# Nanobody recognition of a VOC domain-containing protein

The target was a VOC domain-containing protein.

Target sequence: MNLNQVTLPVKDMSKAVDFYRLLGFRLIVDTPHYARFECPIGDATFSLSLEENCQNGAVIYFEHEALDKWVESLLQKNIVFEQLPTDQSYLWREAILYDPSGNKIKLYWAGENRLNPPWRVN

Starting nanobody, numbered sequentially along the chain: QVQLQESGGGLVQPGGSLRLSCAASGFTFSYYAMYWVRQAPEKGLEWVSTISSDGSRTYYKDSVKGRFTVSRDNAKNTLYLQMNSLKPEDAAQYYCATANDSNRYRLYRGQGTQVTVSS

Backbone model:
Amino acid sequence: MNLNQVTLPVKDMSKAVDFYRLLGFRLIVDTPHYARFECPIGDATFSLSLEENCQNGAVIYFEHEALDKWVESLLQKNIVFEQLPTDQSYLWREAILYDPSGNKIKLYWAGENRLNPPWRVN
Amino acid sequence: QVQLQESGGGLVQPGGSLRLSCAASGFTFSYYAMYWVRQAPEKGLEWVSTISSDGSRTYYKDSVKGRFTVSRDNAKNTLYLQMNSLKPEDAAQYYCATANDSNRYRLYRGQGTQVTVSS
């Protein structure tokens, strides 16, 4: 089995599409009620579904090895962060922001600690 | 309720300096990153600088790097922007701001303070 897509609820498709394009994702499906993006690296996708009553239950993670440079470039584009890149006790480096519909997003880098942390269950 | 009050703007000649202050209340100031943003007439809001909650990390728009310095005093709930070598293109209404409100996607900002750079 392979997890390769998640769908995010959004309140305003045009604003949401603009936001994810500004983060650097490529729009591949564009409709008034559904959009799909491909990531610049890898085969995973994510999609946006227009919903009147957004329920923002999941936290979505996007990785980038040059996290601090990526975050700085987004600040230059007027993207707002709740948390700037910060090292965590679980050996990840993370920044936190929200999309226009209130979806929580983490931009992060964990290197080998994503799959092989020192406390990995074997 | 979040309250942000900017001060220290004024008229300055090109190459001059100003120090902006922002008094914050109604939230735990030391928990949040703080922003300086600006708006020139008929232009959108432009990001200028950001400082992390503990002040350990600072970020600047490329056009102000080396000229502007952001700082904070968490004991006094105050954010600062030292602006040196001011240029005509720096003239704008300056706002301090934070993502600590009901709209975490957007910044909550004060009423601003005007910076004018005369030639």
């Amino acid at each position: 089995m392979n997890l390769n897509q998640v769908t995010l609820p959004v309140k305003d498709m045009s604003k949401a599409v603009d936001f994810y394009r500004l983060l650097g994702f490529r729009l591949i499906v564009d409709t008034p009620h559904y959009a799909r993006f491909e990531c610049p690296i890898g085969d995973a996708t994510f999609s946006l579904s227009l919903e009147e009553n957004c329920q923002n239950g999941a936290v979505i993670y996007f990785e980038h090895e040059a996290l601090d440079k990526w975050v700085e470039s987004l600040l230059q584009k007027n993207i707002v962060f709740e948390q700037l890149p910060t090292d965590q006790s679980y050996l990840w480096r993370e920044a936190i922001l929200y999309d226009p519909s209130g979806n929580k997003i983490k931009l992060y880098w964990a290197g080998e600690n994503r799959l092989n942390p020192p406390w990995r269950v074997n | 309720q979040v309250q942000l009050q900017e001060s220290g703007g004024g008229l300055v000649q090109p190459g001059g300096s100003l120090r902006l202050s922002c008094a914050a209340s109604g939230f735990t100031f030391s928990y949040y990153a703080m922003y300086w943003v600006r708006q020139a007439p008929e232009k959108g809001l432009e990001w200028v600088s950001t400082i992390s909650s503990d002040g350990s990390r600072t970020y600047y728009k490329d056009s102000v790097k080396g000229r502007f310095t952001v700082s904070r005093d968490n004991a006094k709930n105050t954010l600062y922007l030292q602006m040196n070598s001011l240029k005509p293109e720096d003239a704008a209404q300056y706002y301090c701001a934070t993502a600590n409100d009901s709209n975490r996607y957007r910044l909550y900002r004060g009423q601003g303070t005007q910076v004018t750079v005369s030639s």

All structures and binding effects were computed rather than measured, and they may be mistaken.

## CDR3 and position 35 of CDR1

The predicted effect of R104S+Y105Q on target engagement was a large reduction relative to the starting nanobody, which remained the running best. Binder Arg104 had formed a salt bridge with target Glu82, and had both hydrogen-bonded to and rested against target Tyr98. Binder Tyr105 had lain against the target's Tyr98, Asp99 and Pro100. The mutant could not be placed reliably, perhaps because its smaller, neutral side chains supplied neither the charge nor the aromatic surface.

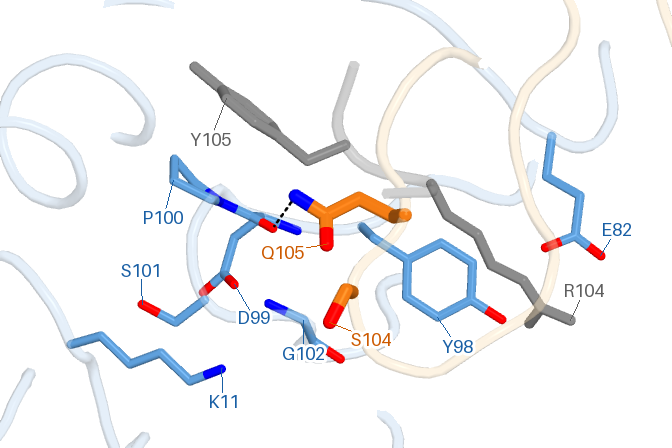
R104S+Y105Q near target Glu82, Tyr98, Asp99 and Pro100, with old side chains gray, new ones orange and target residues blue. Throughout, dashed lines are the polar contacts of just the one model drawn; only those that persist from model to model count as bonds in the text.

Introduced into the running best, Y35W+L107V produced a large loss in predicted binding. Binder Tyr35 had hydrogen-bonded to the backbone of target Phe81, while binder Leu107 had leaned on the neighbouring target Val80. Tryptophan is bulkier than tyrosine and lacks its hydroxyl, and valine has less reach than leucine. No dependable complex emerged, and either replacement could have been responsible.

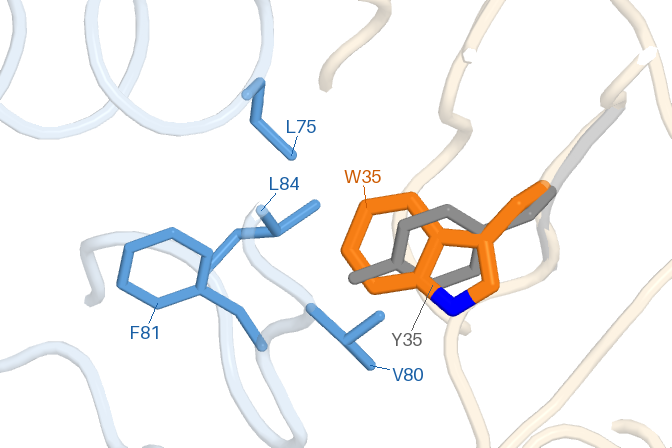
Y35W overlaid on the earlier pose, near target Leu75, Val80, Phe81 and Leu84.

The Y105Q mutant was predicted to bind far more weakly than the running best. Its position on the target was uncertain even with binder Arg104 retained. This single replacement suggested that a flexible, polar amide could not substitute for the broad ring lying against target Tyr98, Asp99 and Pro100.

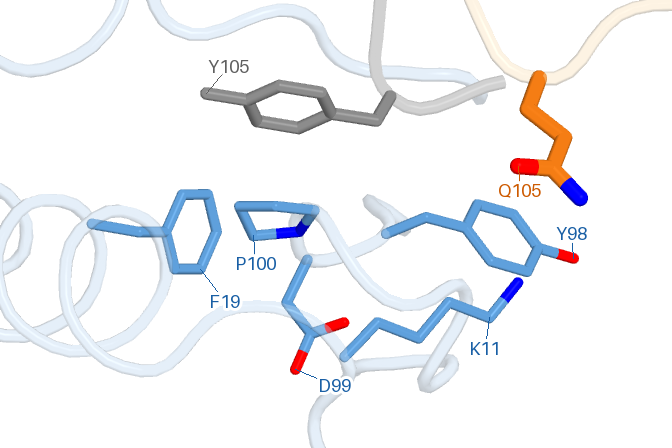
Y105Q overlaid on the earlier pose, near target Phe19, Tyr98, Asp99 and Pro100.

Within the binder, R104Y+L107Y sharply decreased the computed affinity. The pair removed the charge that had complemented target Glu82 and put a larger, rigid ring where leucine had met target Val80. Lost attraction and crowding were both plausible, but the mutant gave no trustworthy arrangement from which to judge.

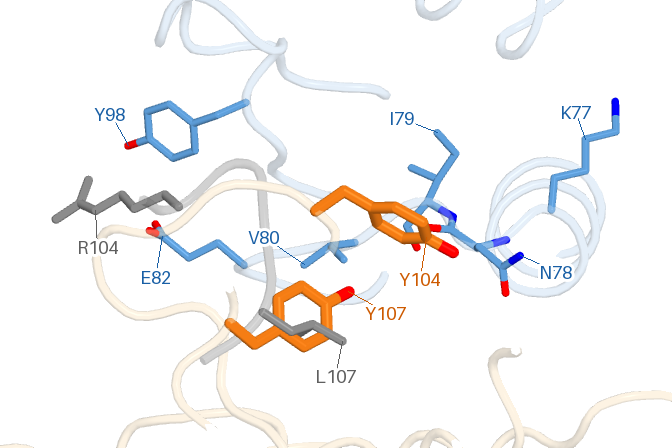
R104Y+L107Y overlaid on the earlier pose, near target Val80, Glu82 and Tyr98.

Once R104Y+Y105W was made, the modelled interaction was severely undermined, and no clear binding mode remained. Aromatic side chains at both positions were evidently not enough for the surface around target Tyr98. The indole may have fitted poorly, or the arginine's salt bridge and hydrogen bond may have been missed.

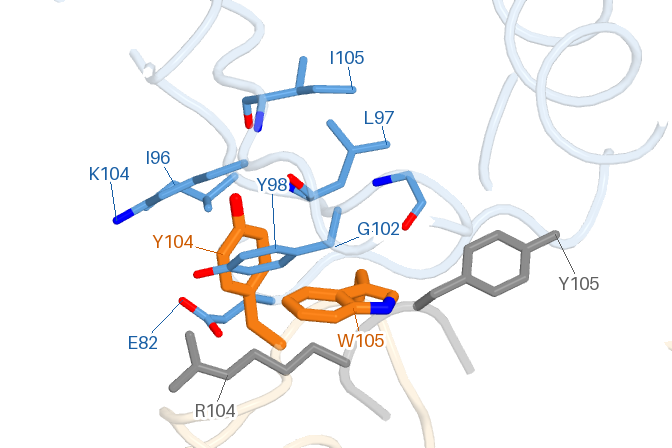
R104Y+Y105W overlaid on the earlier pose, near target Glu82, Tyr98 and Asp99.

## The base of CDR3

The effect of A99P on predicted target engagement was a large improvement, and this mutant became the running best. Binder Ala99 had only grazed target Val80 and Phe81, whereas the proline settled against target Glu82. Its ring offered more surface for contact. Because proline restricts the backbone, it may also have steadied CDR3 in a shape suited to the target.

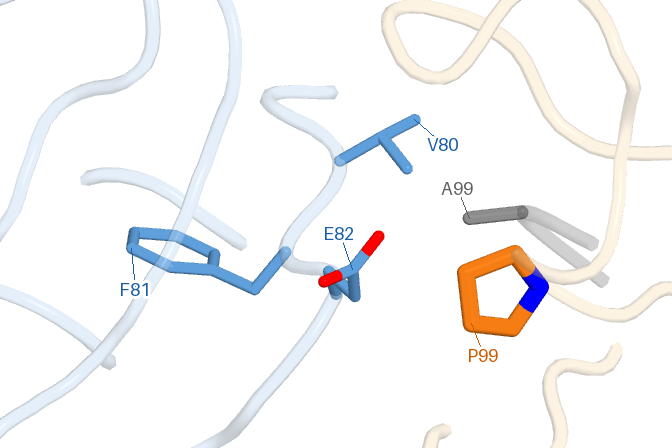
A99P near target Val80, Phe81 and Glu82.

## CDR1 and CDR2 beside target Leu84

Introduced into the running best, A33V+S52Y caused a steep loss in predicted binding. Binder Ala33 had lightly brushed target Leu84, and binder Ser52 had made no consistent contact. Both replacements added bulk and might have crowded the interface, although the mutant's placement was too uncertain to show this.

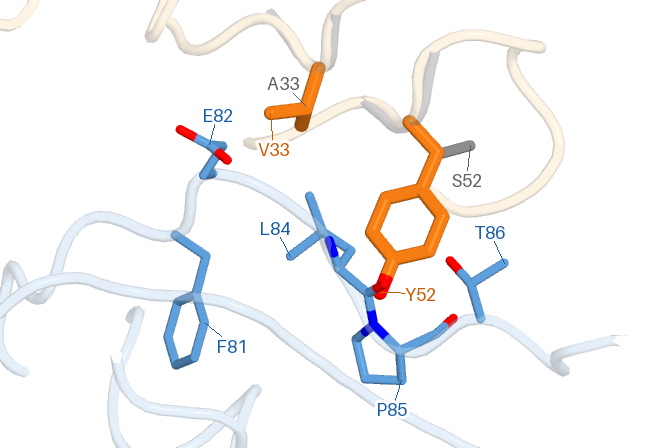
A33V+S52Y overlaid on the earlier pose, near target Phe81, Leu84 and Pro85.

The Y32K+S52Y mutant was predicted to bind more tightly than the running best and took its place, carrying A99P with it. Unlike the serine, binder Tyr52 reached target Leu84 and Pro85, covering their nonpolar surfaces and hydrogen-bonding to the Pro85 backbone. Binder Lys32 just reached target Glu82, where the former tyrosine had held no lasting contact. Elsewhere, binder Tyr59 gained packing against target Glu72, and binder Arg106 came near the like charge of target Lys15.

These contacts pointed to Tyr52 as the likelier source of the gain, and to valine at binder position 33 as the previous mutant's liability. Neither replacement was tested alone.

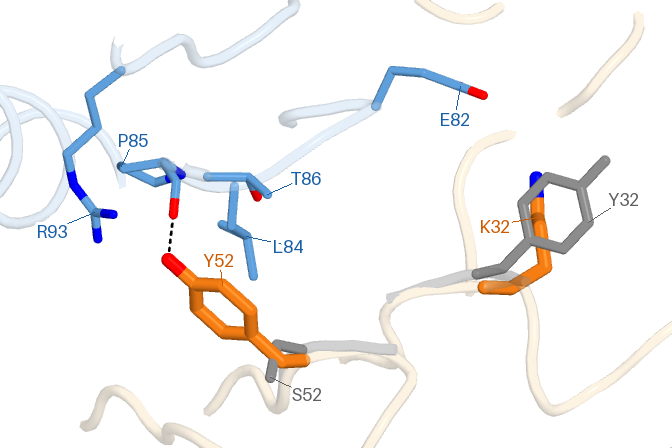
Y32K+S52Y near target Glu82, Leu84, Pro85 and Thr86.

## The loops facing target Phe81, Glu82 and Pro100

Within the binder, P99N+Y105L greatly decreased the expected affinity. In the running best, binder Pro99 had rested on target Glu82, and binder Tyr105 on target Phe19, Asp99 and Pro100. No reliable complex was obtained for the mutant. Asparagine probably loosened the loop, while leucine offered nonpolar bulk without a flat ring, but their effects could not be separated.

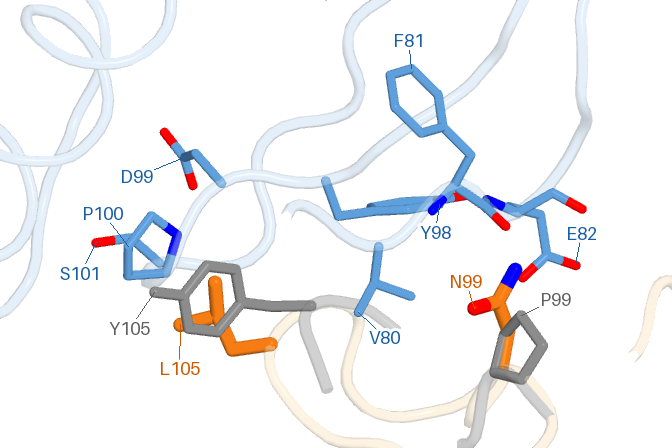
P99N+Y105L overlaid on the earlier pose, near target Glu82, Asp99 and Pro100.

Once Y35V+R57F was made, the predicted interaction was much weaker, with no settled orientation on the target. Binder Tyr35 had by now combined packing against target Leu75 with its hydrogen bond to the target Phe81 backbone. Binder Arg57 had formed a salt bridge with target Asp68. The two nonpolar side chains could supply neither polar interaction, which may have explained the loss.

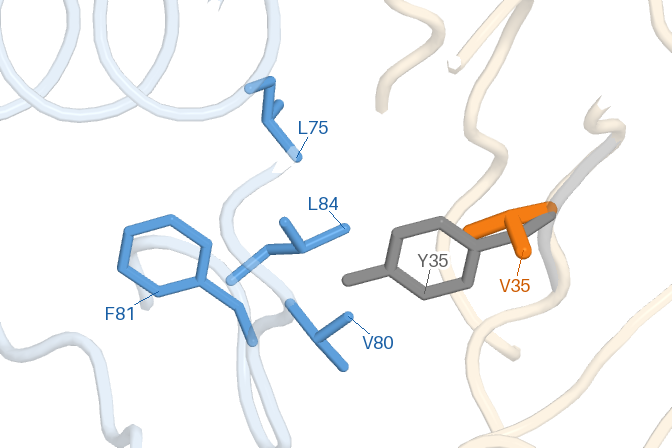
Y35V overlaid on the earlier pose, near target Leu75, Val80 and Phe81.

With Y31K, predicted target engagement was comparable to that of the running best, and the replacement was not kept. Neither tyrosine nor lysine made a persistent target contact from this CDR1 position, presumably the reason that such different chemistry was tolerated.

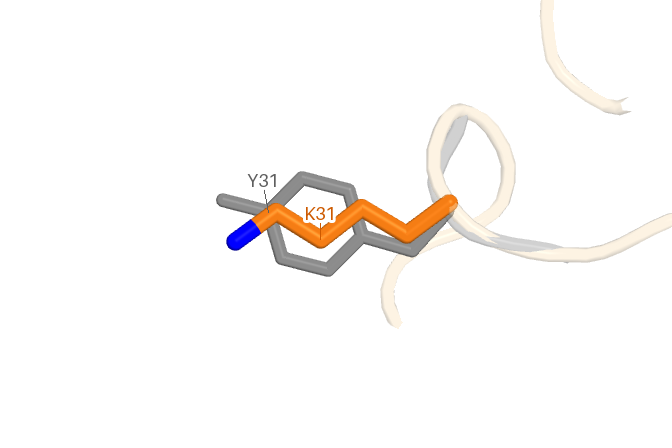
Y31K, with no target residue close enough to be drawn.

Introduced into the running best, K32N+Y35R produced a large loss in computed binding. Binder Lys32 had made only glancing contact with target Glu82, whereas binder Tyr35 had engaged target Leu75 and Phe81. Placing a charged arginine among those nonpolar residues seemed the likelier cause, although the replacements came together and the mutant's contacts could not be assigned with confidence.

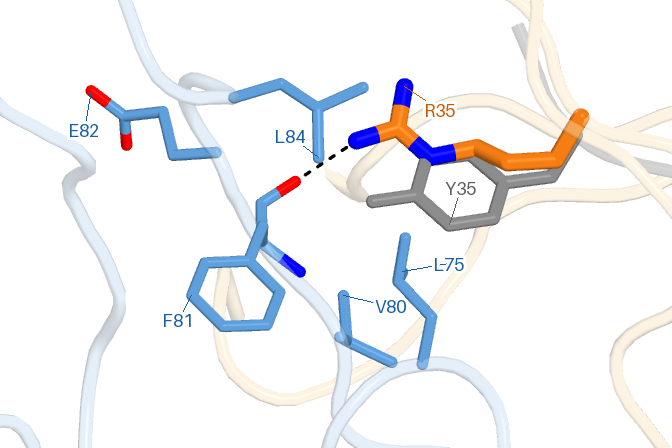
Y35R near target Leu75, Val80, Phe81 and Glu82.

The D101P mutant and the running best were predicted to bind about equally, so the aspartate stayed. Neither residue at binder position 101 engaged the target steadily. Binder Lys32 gained a salt bridge with target Glu82, and the contacts did not explain why this brought no net benefit.

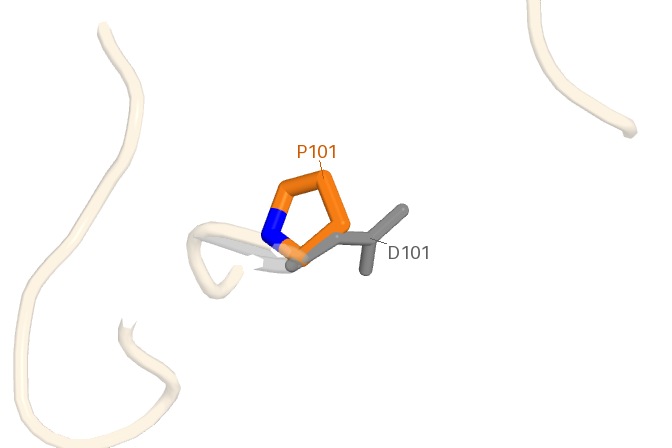
D101P, with no target residue near enough to be shown.

## The target helix around Glu72 and the CDR3 contacts

Within the binder, R57Q+R106E left the predicted affinity essentially unaltered and was not carried forward. Binder Arg57 had paired with target Asp68 while lying close to the like charge of target Arg93, and glutamine only skimmed both. Binder Arg106 had sat near target Lys15, whereas glutamate made just a slight contact with target Val80. Relief of repulsion may have offset the lost salt bridge, or both positions may have contributed little.

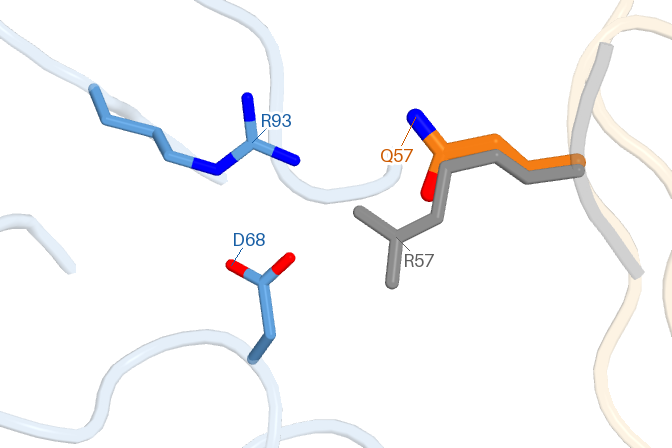
R57Q near target Asp68 and Arg93.

Once Y59H was made, the modelled interaction was weakened. Binder Tyr59 had spanned target Glu72, Leu75 and Leu84. Histidine kept the Leu75 contact and hydrogen-bonded to Glu72 but no longer lay against Leu84, and binder Tyr35 also lost its packing against target Leu75. The new hydrogen bond apparently did not repay the nonpolar contact given up with the larger ring.

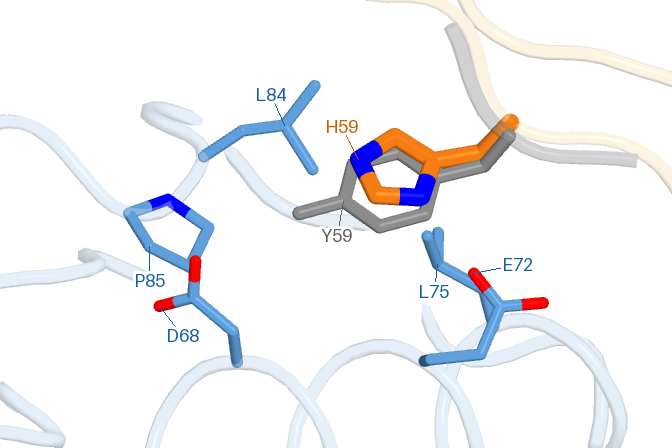
Y59H near target Glu72, Leu75 and Leu84.

The predicted effect of Y35N+Y105G on target engagement was a large reduction relative to the running best. Binder Asn35 touched target Val80 instead of engaging Leu75 and the Phe81 backbone. Binder Gly105 merely grazed target Tyr98, giving up the ring's contacts with target Phe19, Asp99 and Pro100.

The changes spread further: binder Trp47 stopped packing against target Asn78, and binder Arg104 lost its hydrogen bond to target Tyr98. Binder Pro99 gained contact with target Phe81, and binder Asp62 no longer lay near the like charge of target Glu72, but these shifts evidently could not compensate.

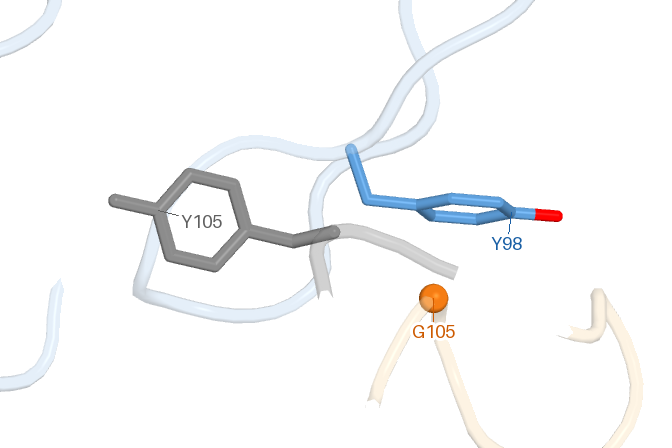
Y105G near target Tyr98, with the old binder overlaid on the new pose.

## The whole interface

The best design overall carried Y32K+S52Y+A99P and was predicted to bind far better than the starting nanobody, with a confidently modelled interface.

Final sequence: QVQLQESGGGLVQPGGSLRLSCAASGFTFSYKAMYWVRQAPEKGLEWVSTIYSDGSRTYYKDSVKGRFTVSRDNAKNTLYLQMNSLKPEDAAQYYCATPNDSNRYRLYRGQGTQVTVSS

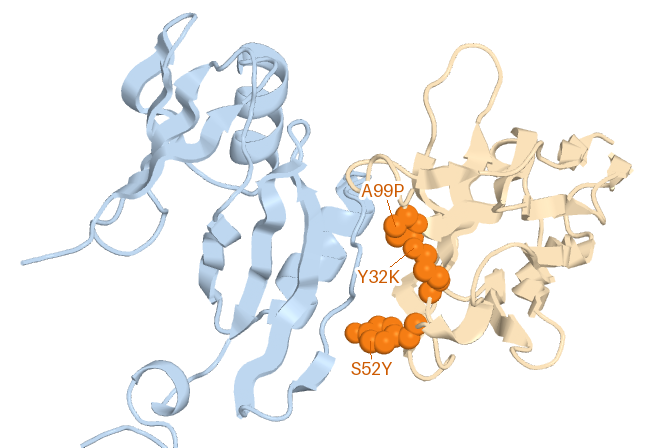
The final complex, with the target pale blue, the binder pale orange and the side chains that differ from the start as orange spheres.

The predictions favored tyrosines at four binder positions: 35 against target Leu75 and the Phe81 backbone, 52 against target Leu84 and Pro85, 59 across target Glu72, Leu75 and Leu84, and 105 against target Phe19, Asp99 and Pro100. They also favored proline at binder position 99, beside target Glu82. Single replacements supported the choices at 59, 99 and 105, while those at 35 and 52 rested on paired ones.

Binder Arg104 on target Tyr98 and binder Leu107 on target Val80 appeared worth retaining, though neither was changed alone. The binder's framework residues Trp47, Tyr60, Asp62 and Lys65 added packing and polar contacts along the target from Glu72 to Asn78, but were never varied.

The predictions disfavored trading the interface tyrosines for smaller side chains and, less certainly, adding bulk at binder positions 33, 35, 105 or 107. Changes of charge at binder positions 31 and 101, or at 57 and 106 together, made little difference. On this target they chiefly favored well-fitted rings on nonpolar surfaces, supported by hydrogen bonds to the target backbone.